# Mutating a minibinder against a DUF6841 domain-containing protein

The target was a DUF6841 domain-containing protein from Alphaproteobacteria.

Target sequence: MRDVTAEIQDLFDRYLSAWNARDFHAVADCYAEPSLFILPHATVPIADKDALVALLGTIFDGLDAEGFSHTEIGALTARACGENLAVVDATDVRRLRKDGSVLEIIDGHYIARQVVGIWCFTVATACAPGWKGQRDEQV

Starting binder sequence: SEEEEEEREELFFFFAFRILIPAAMLQAEEMMASGDEEARAQGAAKMRLVERLQELYAAARQSKDDPEKRRRLREELSEIFDELYN

Here is the predicted structure of the unmutated complex.
């Protein structure tokens, strides 16, 4: 019997490990072709793994210039949406500097899809911490 | 508190544009490599806006003791980014 939560945990562990190792090809292997990064200001379509590797290299140049060391997360949750789709939330994602200070904190949100037994992220987005999708009770 | 919320929004702003500016740069570079002269010209124009965004981003990041300057730089950065996507 397949355990979607365990498979998603395994995907995220590989993703975080690759990210912290700066292994951009291994990071890109965690994403589908195509994938989307969605931010409030724009949607960033990523056509393929080569495009993602190039983007990661440029992003990490900026992070490293600010003393970036590694990323840690507080918690991961995954909810299956059928057998081939899942909603994934990574809360309290902290990017830390080499001096121990916090460079940034976000909550990360993902859609993952399974094809032929392989899970990959298809959509990634982020929020400032504390935006957990709670609704206004008066809506 | 209100101040903590503003700080979180500012930090998220910097996180978002850490991704968006490189994404725009790579797109402009692809356009500049096109065999089509009009696409190359559009890419060069886009690259000039990206370079302004990079300058504004760096200046805002370096203005740690001047919140009014940071806010003005973030506002200008947002305006130029909107121009890029108009």
């Amino acid at each position: 019997m397949r355990d979607v939560t365990a498979e998603i945990q395994d995907l995220f562990d590989r993703y975080l490990s690759a990210w912290n190792a700066r292994d951009f090809h291994a990071v890109a292997d965690c994403y589908a072709e195509p994938s989307l990064f969605i931010l409030p200001h724009a949607t960033v379509p990523i056509a393929d793994k080569d495009a993602l590797v190039a983007l990661l290299g440029t992003i990490f140049d900026g992070l490293d210039a600010e003393g970036f060391s590694h990323t840690e997360i507080g918690a991961l949750t995954a909810r299956a949406c059928g057998e081939n789709l899942a909603v994934v939330d990574a809360t309290d994602v902290r990017r830390l500097r080499k001096d121990g200070s916090v460079l940034e904190i976000i909550d990360g949100h993902y859609i993952a899809r399974q094809v032929v037994g392989i899970w990959c992220f298809t959509v990634a987005t982020a929020c400032a911490p504390g935006w957990k999708g709670q609704r206004d009770e008066q809506v | 508190s209100e101040e903590e919320e503003e700080e979180r929004e500012e930090l998220f702003f910097f996180f978002a544009f850490r991704i968006l500016i490189p994404a725009a740069m790579l797109q402009a570079e692809e356009m500049m490599a096109s065999g089509d002269e009009e696409a190359r010209a559009q890419g060069a124009a886009k690259m000039r806006l990206v370079e302004r965004l990079q300058e504004l981003y760096a200046a805002a990041r370096q203005s740690k003791d001047d919140p009014e300057k940071r806010r003005r730089l973030r506002e200008e950065l947002s305006e130029i980014f909107d121009e890029l996507y108009n």

Every complex described here was modeled, and every binding outcome was a prediction from those models rather than a measurement.

Design 1. With the mutation F17A, predicted affinity for the target stayed about where it was. Phe17, in the binder's first helix, had rested against target His41, whereas alanine made no steady contact. Binder Phe13 moved against His41, which may have offset the loss. The starting sequence remained the running best.

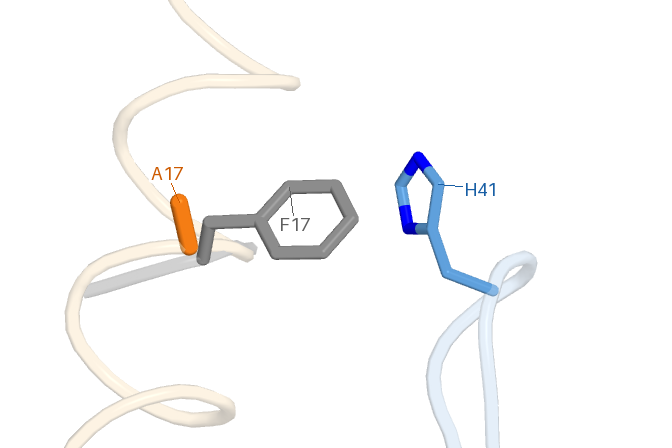
F17A beside target His41, with the old side chain in gray, the new one in orange and the target in blue. Only one of the repeated predictions is pictured each time, with dashes for its possible hydrogen bonds; the description keeps to bonds found in a majority of the models.

Design 2. Following A16W, the binder was predicted to bind more weakly, and the mutation was dropped. Ala16, in the first helix, had only grazed target Leu39 and His41. Tryptophan pressed against target Pro40 and His41, but binder Phe17 and Leu20 both lost contact with His41, suggesting that the large ring crowded out its neighbors.

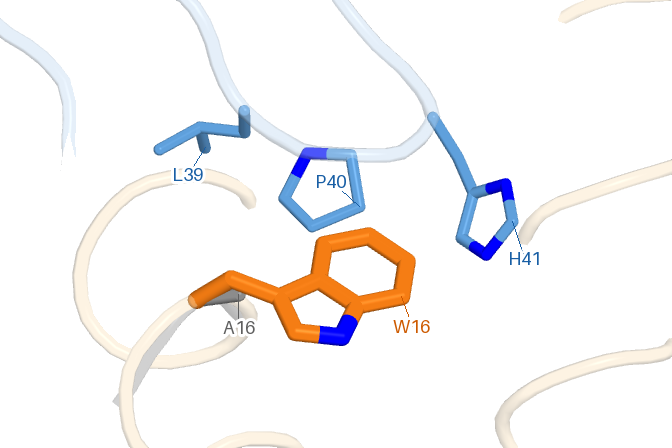
A16W with target Leu39, Pro40 and His41.

Design 3. F13H and R18H were made together, and predicted affinity worsened sharply. Binder Phe13 had only brushed target His41, but binder Arg18 had lain against target Ile59 and Leu63 and formed salt bridges with Glu66 and Glu104. Histidine, shorter and mostly uncharged, would be unlikely to keep those bridges. The complex could not be modeled reliably, however, so the new contacts and each mutation's share of the loss were unknown.

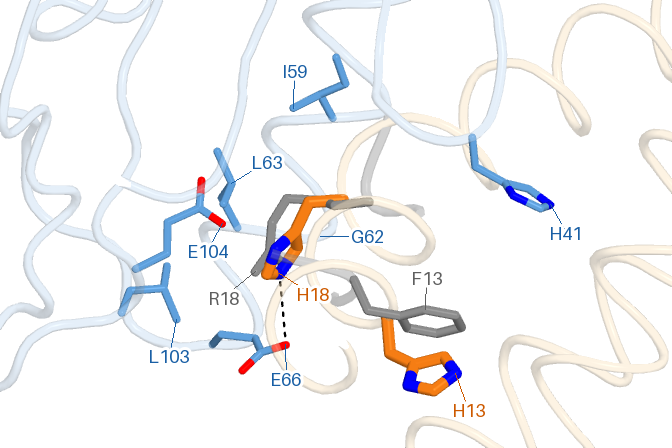
R18H and F13H with target residues including His41, Ile59, Leu63, Glu66 and Glu104.

Design 4. Computed binding strength for the variant with F15M and A23S was lower than for the running best. Binder Phe15 had fitted against target Arg95, Glu104, Ile106 and Ala126, while methionine kept only Glu104 and Ile106. Binder Ser23 met target Val44 as alanine had, and binder Arg18 lost its bridge to target Glu66. Removing the broad aromatic ring was a plausible cause, though neither mutation was tested alone.

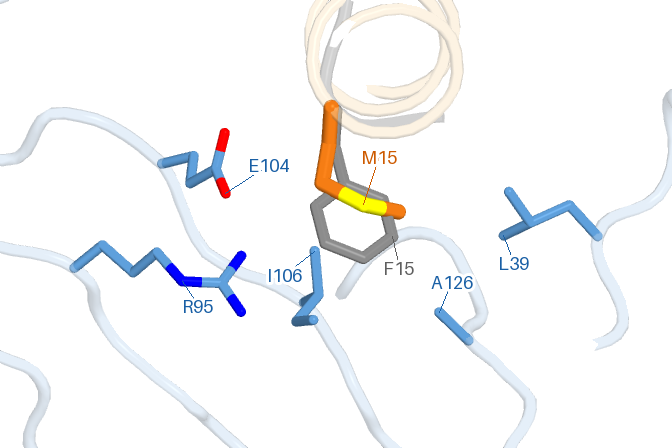
F15M among target Leu39, Arg95, Glu104, Ile106 and Ala126.

Design 5. F12S yielded a binder predicted to grip the target more firmly, and it became the running best. Phe12, in the first helix, had covered target Pro40, Ala126, Cys127 and Ala128. Serine instead hydrogen-bonded to the backbone of Ala128, and binder Arg8 gained contact with target Gly130. A small polar group apparently suited this stretch of backbone better than a ring, even one that touched more of the target.

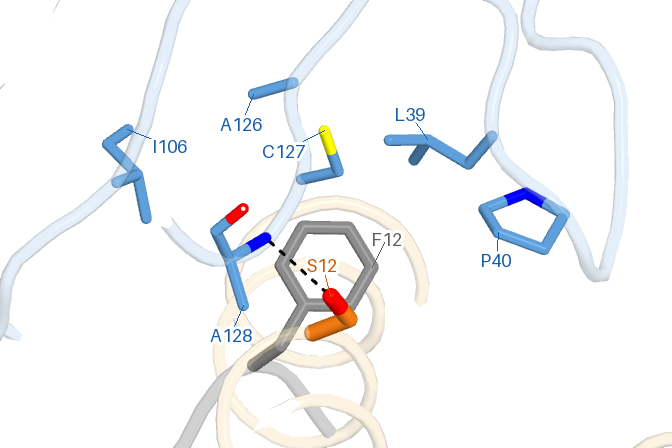
F12S near target Pro40, Ala126, Cys127 and Ala128.

Design 6. F14R with F81L was expected to weaken binding greatly, and neither was kept. Binder Phe14 had made no steady target contact. Arginine hydrogen-bonded to the backbone of target Leu103 but brought its positive charge near target Arg97. In the binder's third helix, Leu81 kept the phenylalanine's contact with target His41 and lost Ala42. Binder Ser12 also lost its hydrogen bond to target Ala128.

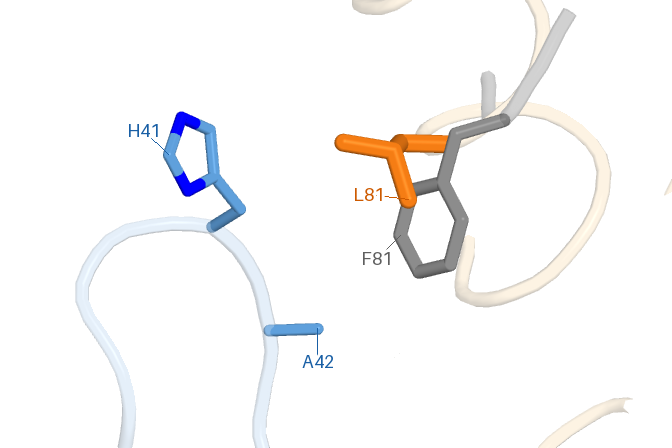
F81L beside target His41 and Ala42.

Design 7. With F14R alone, predicted affinity fell steeply, so this mutation was sufficient for a large loss. Unlike phenylalanine, binder Arg14 engaged the target, through the Leu103 backbone and a salt bridge with Glu104. Yet binder Ser12 again lost its bond to target Ala128, and binder Ala16 left target Leu39. The new polar contacts may have drawn the helix out of a better position.

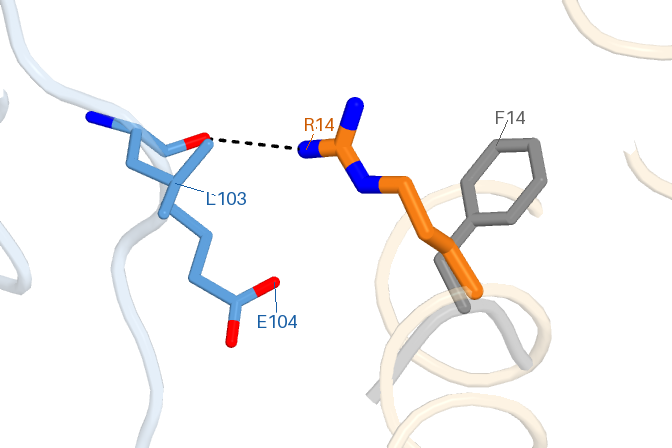
F14R with target Leu103 and Glu104.

Design 8. Following P22A and Y57K, the modeled binder bound far more weakly than the running best. Ala22, in the first helix, touched target Thr58 and Ile59 as proline had. In the second helix, Lys57 replaced the tyrosine's glancing contact with target Glu66 by a salt bridge. Binder Arg8 and Leu11 exchanged target Ala128 for other partners, but the contacts did not explain so large a drop.

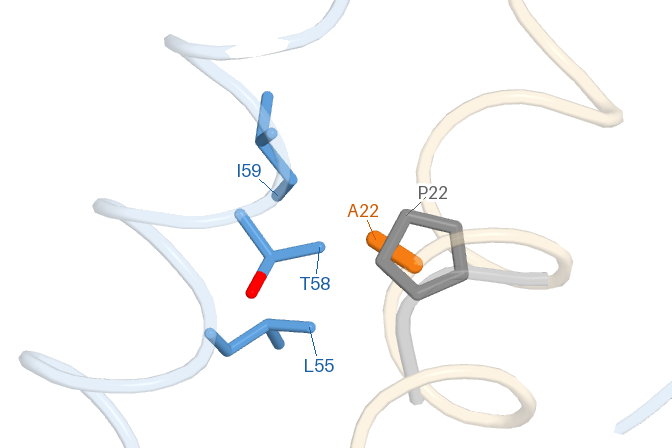
P22A next to target Leu55, Thr58 and Ile59.

Design 9. S12G and L20T came next, and predicted affinity worsened greatly. Binder Gly12 lacked the serine's hydrogen bond to target Ala128. Binder Leu20 had nestled against target Leu39 and His41, whereas the shorter, more polar threonine only skimmed Leu39, Ala42 and Val44. Either loss could have mattered, as could glycine's tendency to loosen a helix.

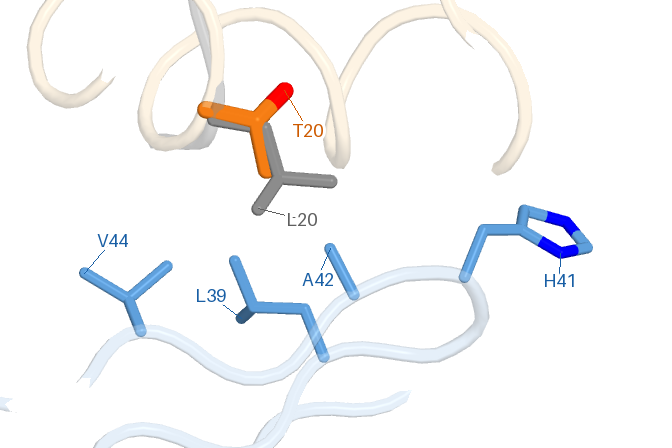
L20T with target Leu39, His41, Ala42 and Val44.

Design 10. Computed binding strength for the variant with A16V and P22A was higher than for the running best, and both joined F12S in all later designs. Binder Val16 kept the alanine's contact with target Leu39 and added Pro40, perhaps filling a space too small for tryptophan. Binder Ala22 retained target Thr58 but gave up Ile59. Elsewhere, binder Arg8 formed a salt bridge with target Asp92, and binder Leu11 settled against target Glu104 and Ile105. Neither mutation could be credited separately.

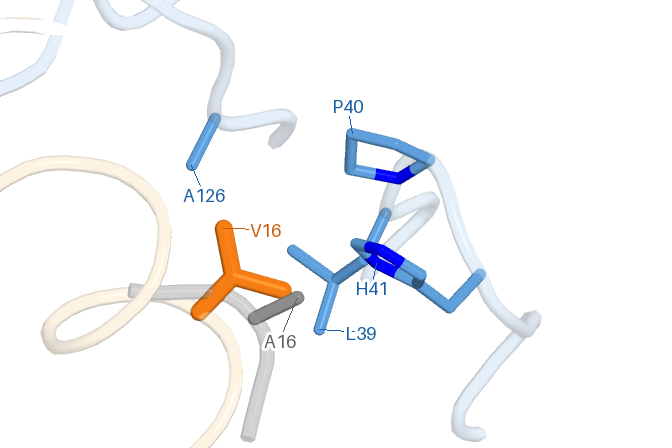
A16V among target Leu39, Pro40, His41 and Ala126.

Design 11. R18M yielded a binder predicted to hold the target far less firmly than the running best. Methionine touched only target Gly62, giving up the arginine's contacts with Ile59 and Leu63 and its salt bridges with Glu66 and Glu104. This site appeared to need both parts of arginine: a long stem for the nonpolar residues and a positive tip for the acidic ones.

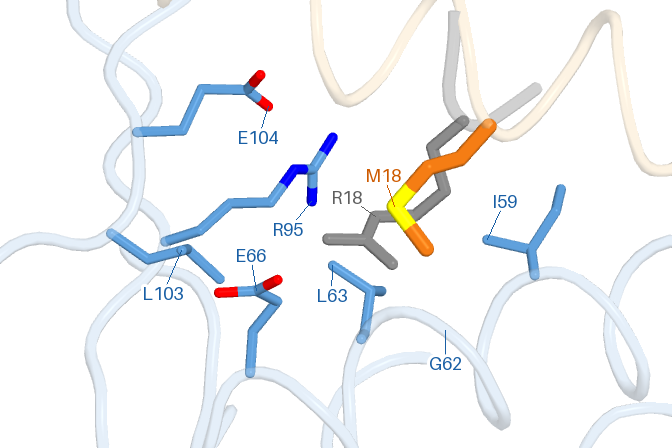
R18M with target residues including Ile59, Gly62, Leu63, Glu66 and Glu104.

Design 12. Y57K, now the only new mutation, was expected to weaken binding. In the running best, binder Tyr57 hydrogen-bonded to target Glu104. Lysine formed a salt bridge with target Glu66 instead, and binder Arg61 no longer lay snugly against that residue. Since binder Arg18 and Arg61 already paired with Glu66, another positive charge there may have been a poor trade for the hydrogen bond.

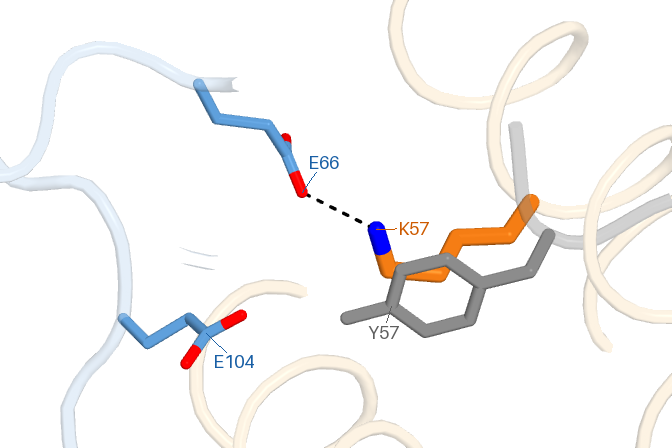
Y57K near target Glu66 and Glu104.

Design 13. M25L was introduced, and predicted affinity was roughly maintained. Met25, in the binder's first helix, had leaned on target Thr58, which the shorter, branched leucine hardly reached. Nothing else changed at the interface, so that contact probably contributed little. The running best kept its methionine.

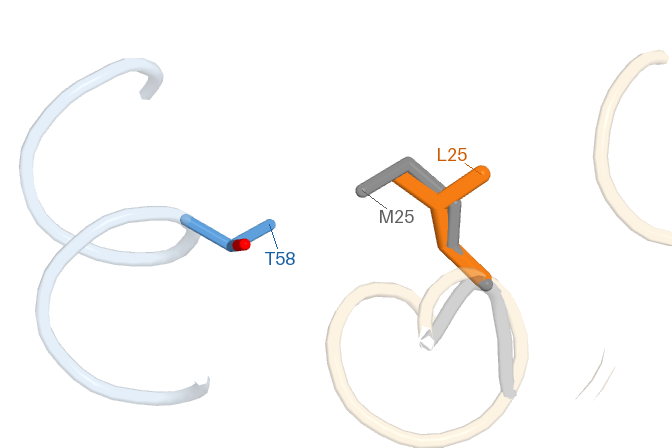
M25L beside target Thr58.

Design 14. Computed binding strength for the F81L variant seemed level with the running best, which stayed unchanged. Binder Phe81 had rested on target Ala42, while leucine only brushed His41, and binder Arg8 lost its salt bridge with target Asp92. Neither lost contact appeared essential, which also pointed to F14R as the main liability in design 6.

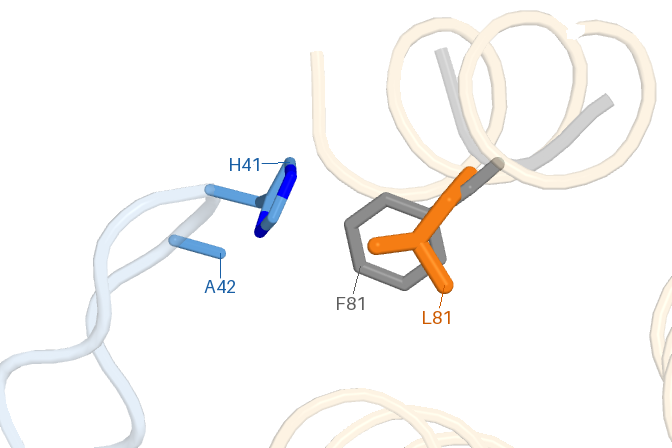
F81L with target His41 and Ala42.

Design 15. F14R with M25L yielded a binder whose predicted grip was far weaker than that of the running best. Binder Phe14 had lightly touched target Glu104, whereas arginine sat near the like-charged target Arg97. Binder Leu25 again scarcely reached target Thr58. The backbone hydrogen bond between binder Ser12 and target Ile105 disappeared, and binder Val16 left target Leu39. Because M25L alone had been tolerated, F14R was the likely cause.

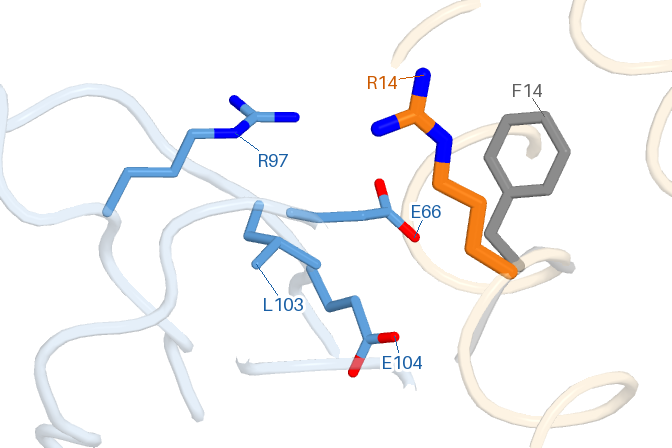
F14R among target Glu66, Arg97, Leu103 and Glu104.

Design 16. E51N was expected to leave binding about as it was, and it was not carried forward. Neither glutamate nor asparagine at this position in the binder's second helix made steady contact with the target, so removing the charge presumably had little to act on.

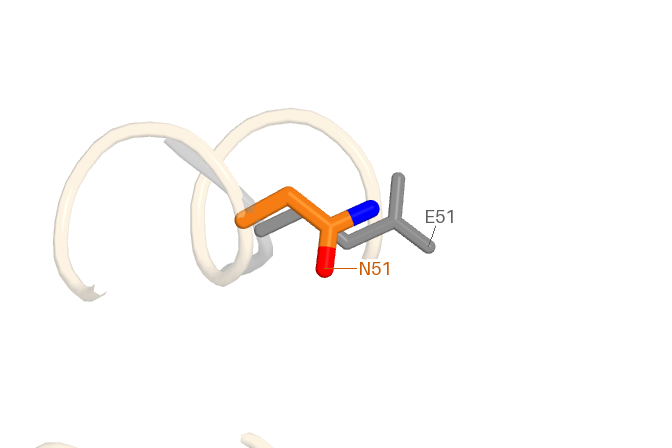
E51N, with no target residue near enough to be drawn.

Design 17. With F14R and F81L applied to the current running best, predicted affinity decreased sharply. Binder Arg14 replaced a faint contact with target Glu104 by a salt bridge to Glu66 and a hydrogen bond to the Leu103 backbone, again close to Arg97. Binder Leu81 met target His41 in place of Ala42, and binder Tyr57 lost its bond to target Glu104. As F81L alone had been neutral, the arginine probably disturbed more than it added.

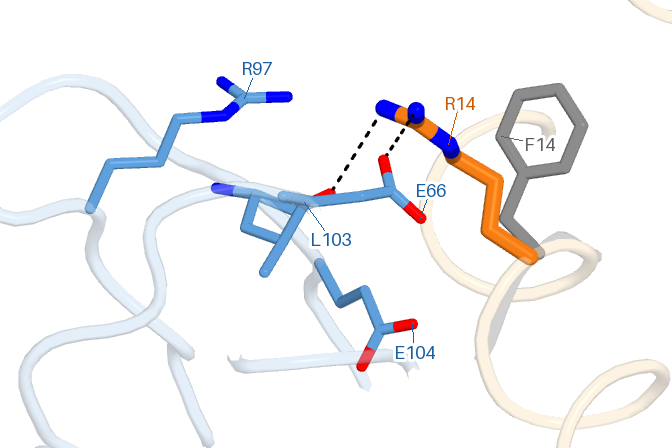
F14R alongside target Glu66, Arg97, Leu103 and Glu104.

Design 18. Following I19T and R61L, the binder was predicted to bind much more weakly. Binder Thr19 kept the isoleucine's contact with target Leu39 and added Ile59, but placed a hydroxyl in nonpolar surroundings. In the second helix, Leu61 still touched target Glu66 but lost the arginine's salt bridges with Glu66 and Glu104 and its hydrogen bond to the Leu103 backbone. Either change could have caused the decline.

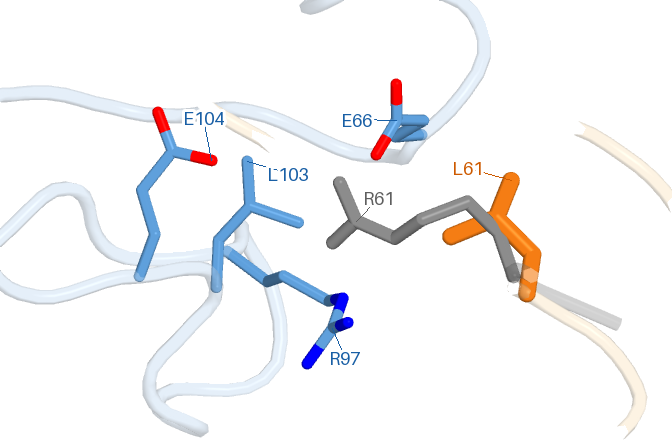
R61L near target Glu66, Arg97, Leu103 and Glu104.

Design 19. In the case of L20E with R61Y, predicted affinity dropped far below that of the running best. Binder Glu20 kept the leucine's contacts with target Leu39 and His41 and added hydrogen bonds to His41 and Ala42, though partly burying a charge may have cost more than these repaid. Binder Tyr61 lost the arginine's polar network and merely grazed target Arg97. The two effects could not be separated.

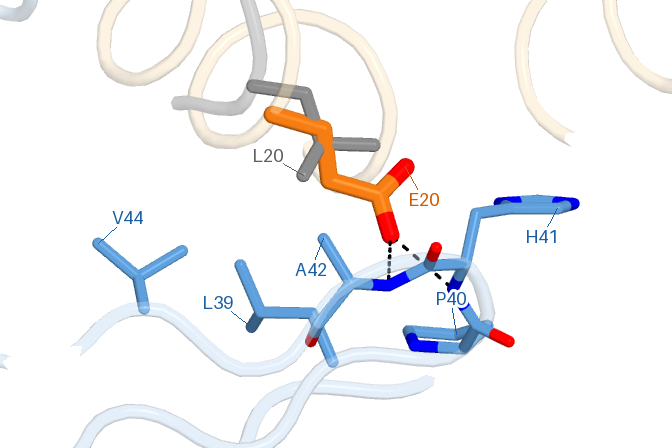
L20E with target Leu39, Pro40, His41, Ala42 and Val44.

The best binder overall was design 10, which carried F12S, A16V and P22A. It was predicted to bind far better than the starting binder, and its interface was modeled with confidence.

Final binder sequence: SEEEEEEREELSFFFVFRILIAAAMLQAEEMMASGDEEARAQGAAKMRLVERLQELYAAARQSKDDPEKRRRLREELSEIFDELYN

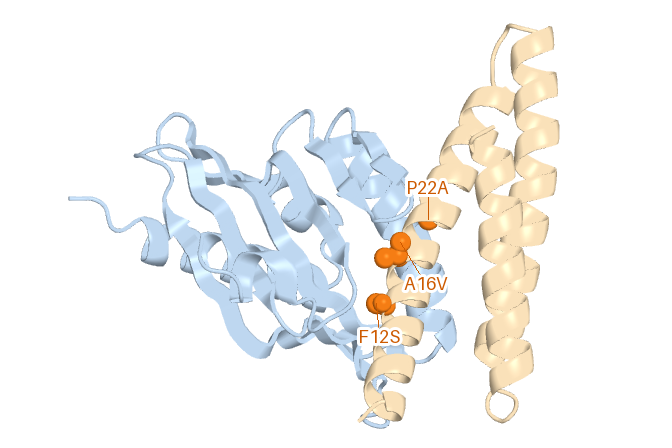
The final complex, with the target in pale blue, the binder in pale orange and the side chains from F12S, A16V and P22A as orange spheres.

The predictions favored a binder whose first helix laid nonpolar side chains along the target: Phe15 against target Ile106 and Ala126, and Val16, Ile19 and Leu20 around target Leu39, with a small Ala22 against target Thr58. Support for these choices came from paired mutations, so their individual weights were uncertain. Single mutations gave clearer support to a small polar serine at binder position 12, near the target backbone at Ile105 and Ala128, to arginine at 18, bridging target Glu66 and Glu104, and to tyrosine at 57, hydrogen-bonding to Glu104. Binder Arg61 served the same acidic pair and probably helped, although it was never changed alone. Binder positions 17, 25, 51 and 81 tolerated the substitutions tried.

The predictions disfavored bulky rings at binder positions 12 and 16, loss of the positive charge at 18, lysine at 57 and, in every setting tried, arginine at 14. Designs with polar residues at 19 or 20 also fared badly. An added salt bridge or hydrogen bond was no guarantee of stronger predicted binding, especially when existing contacts were lost along the way.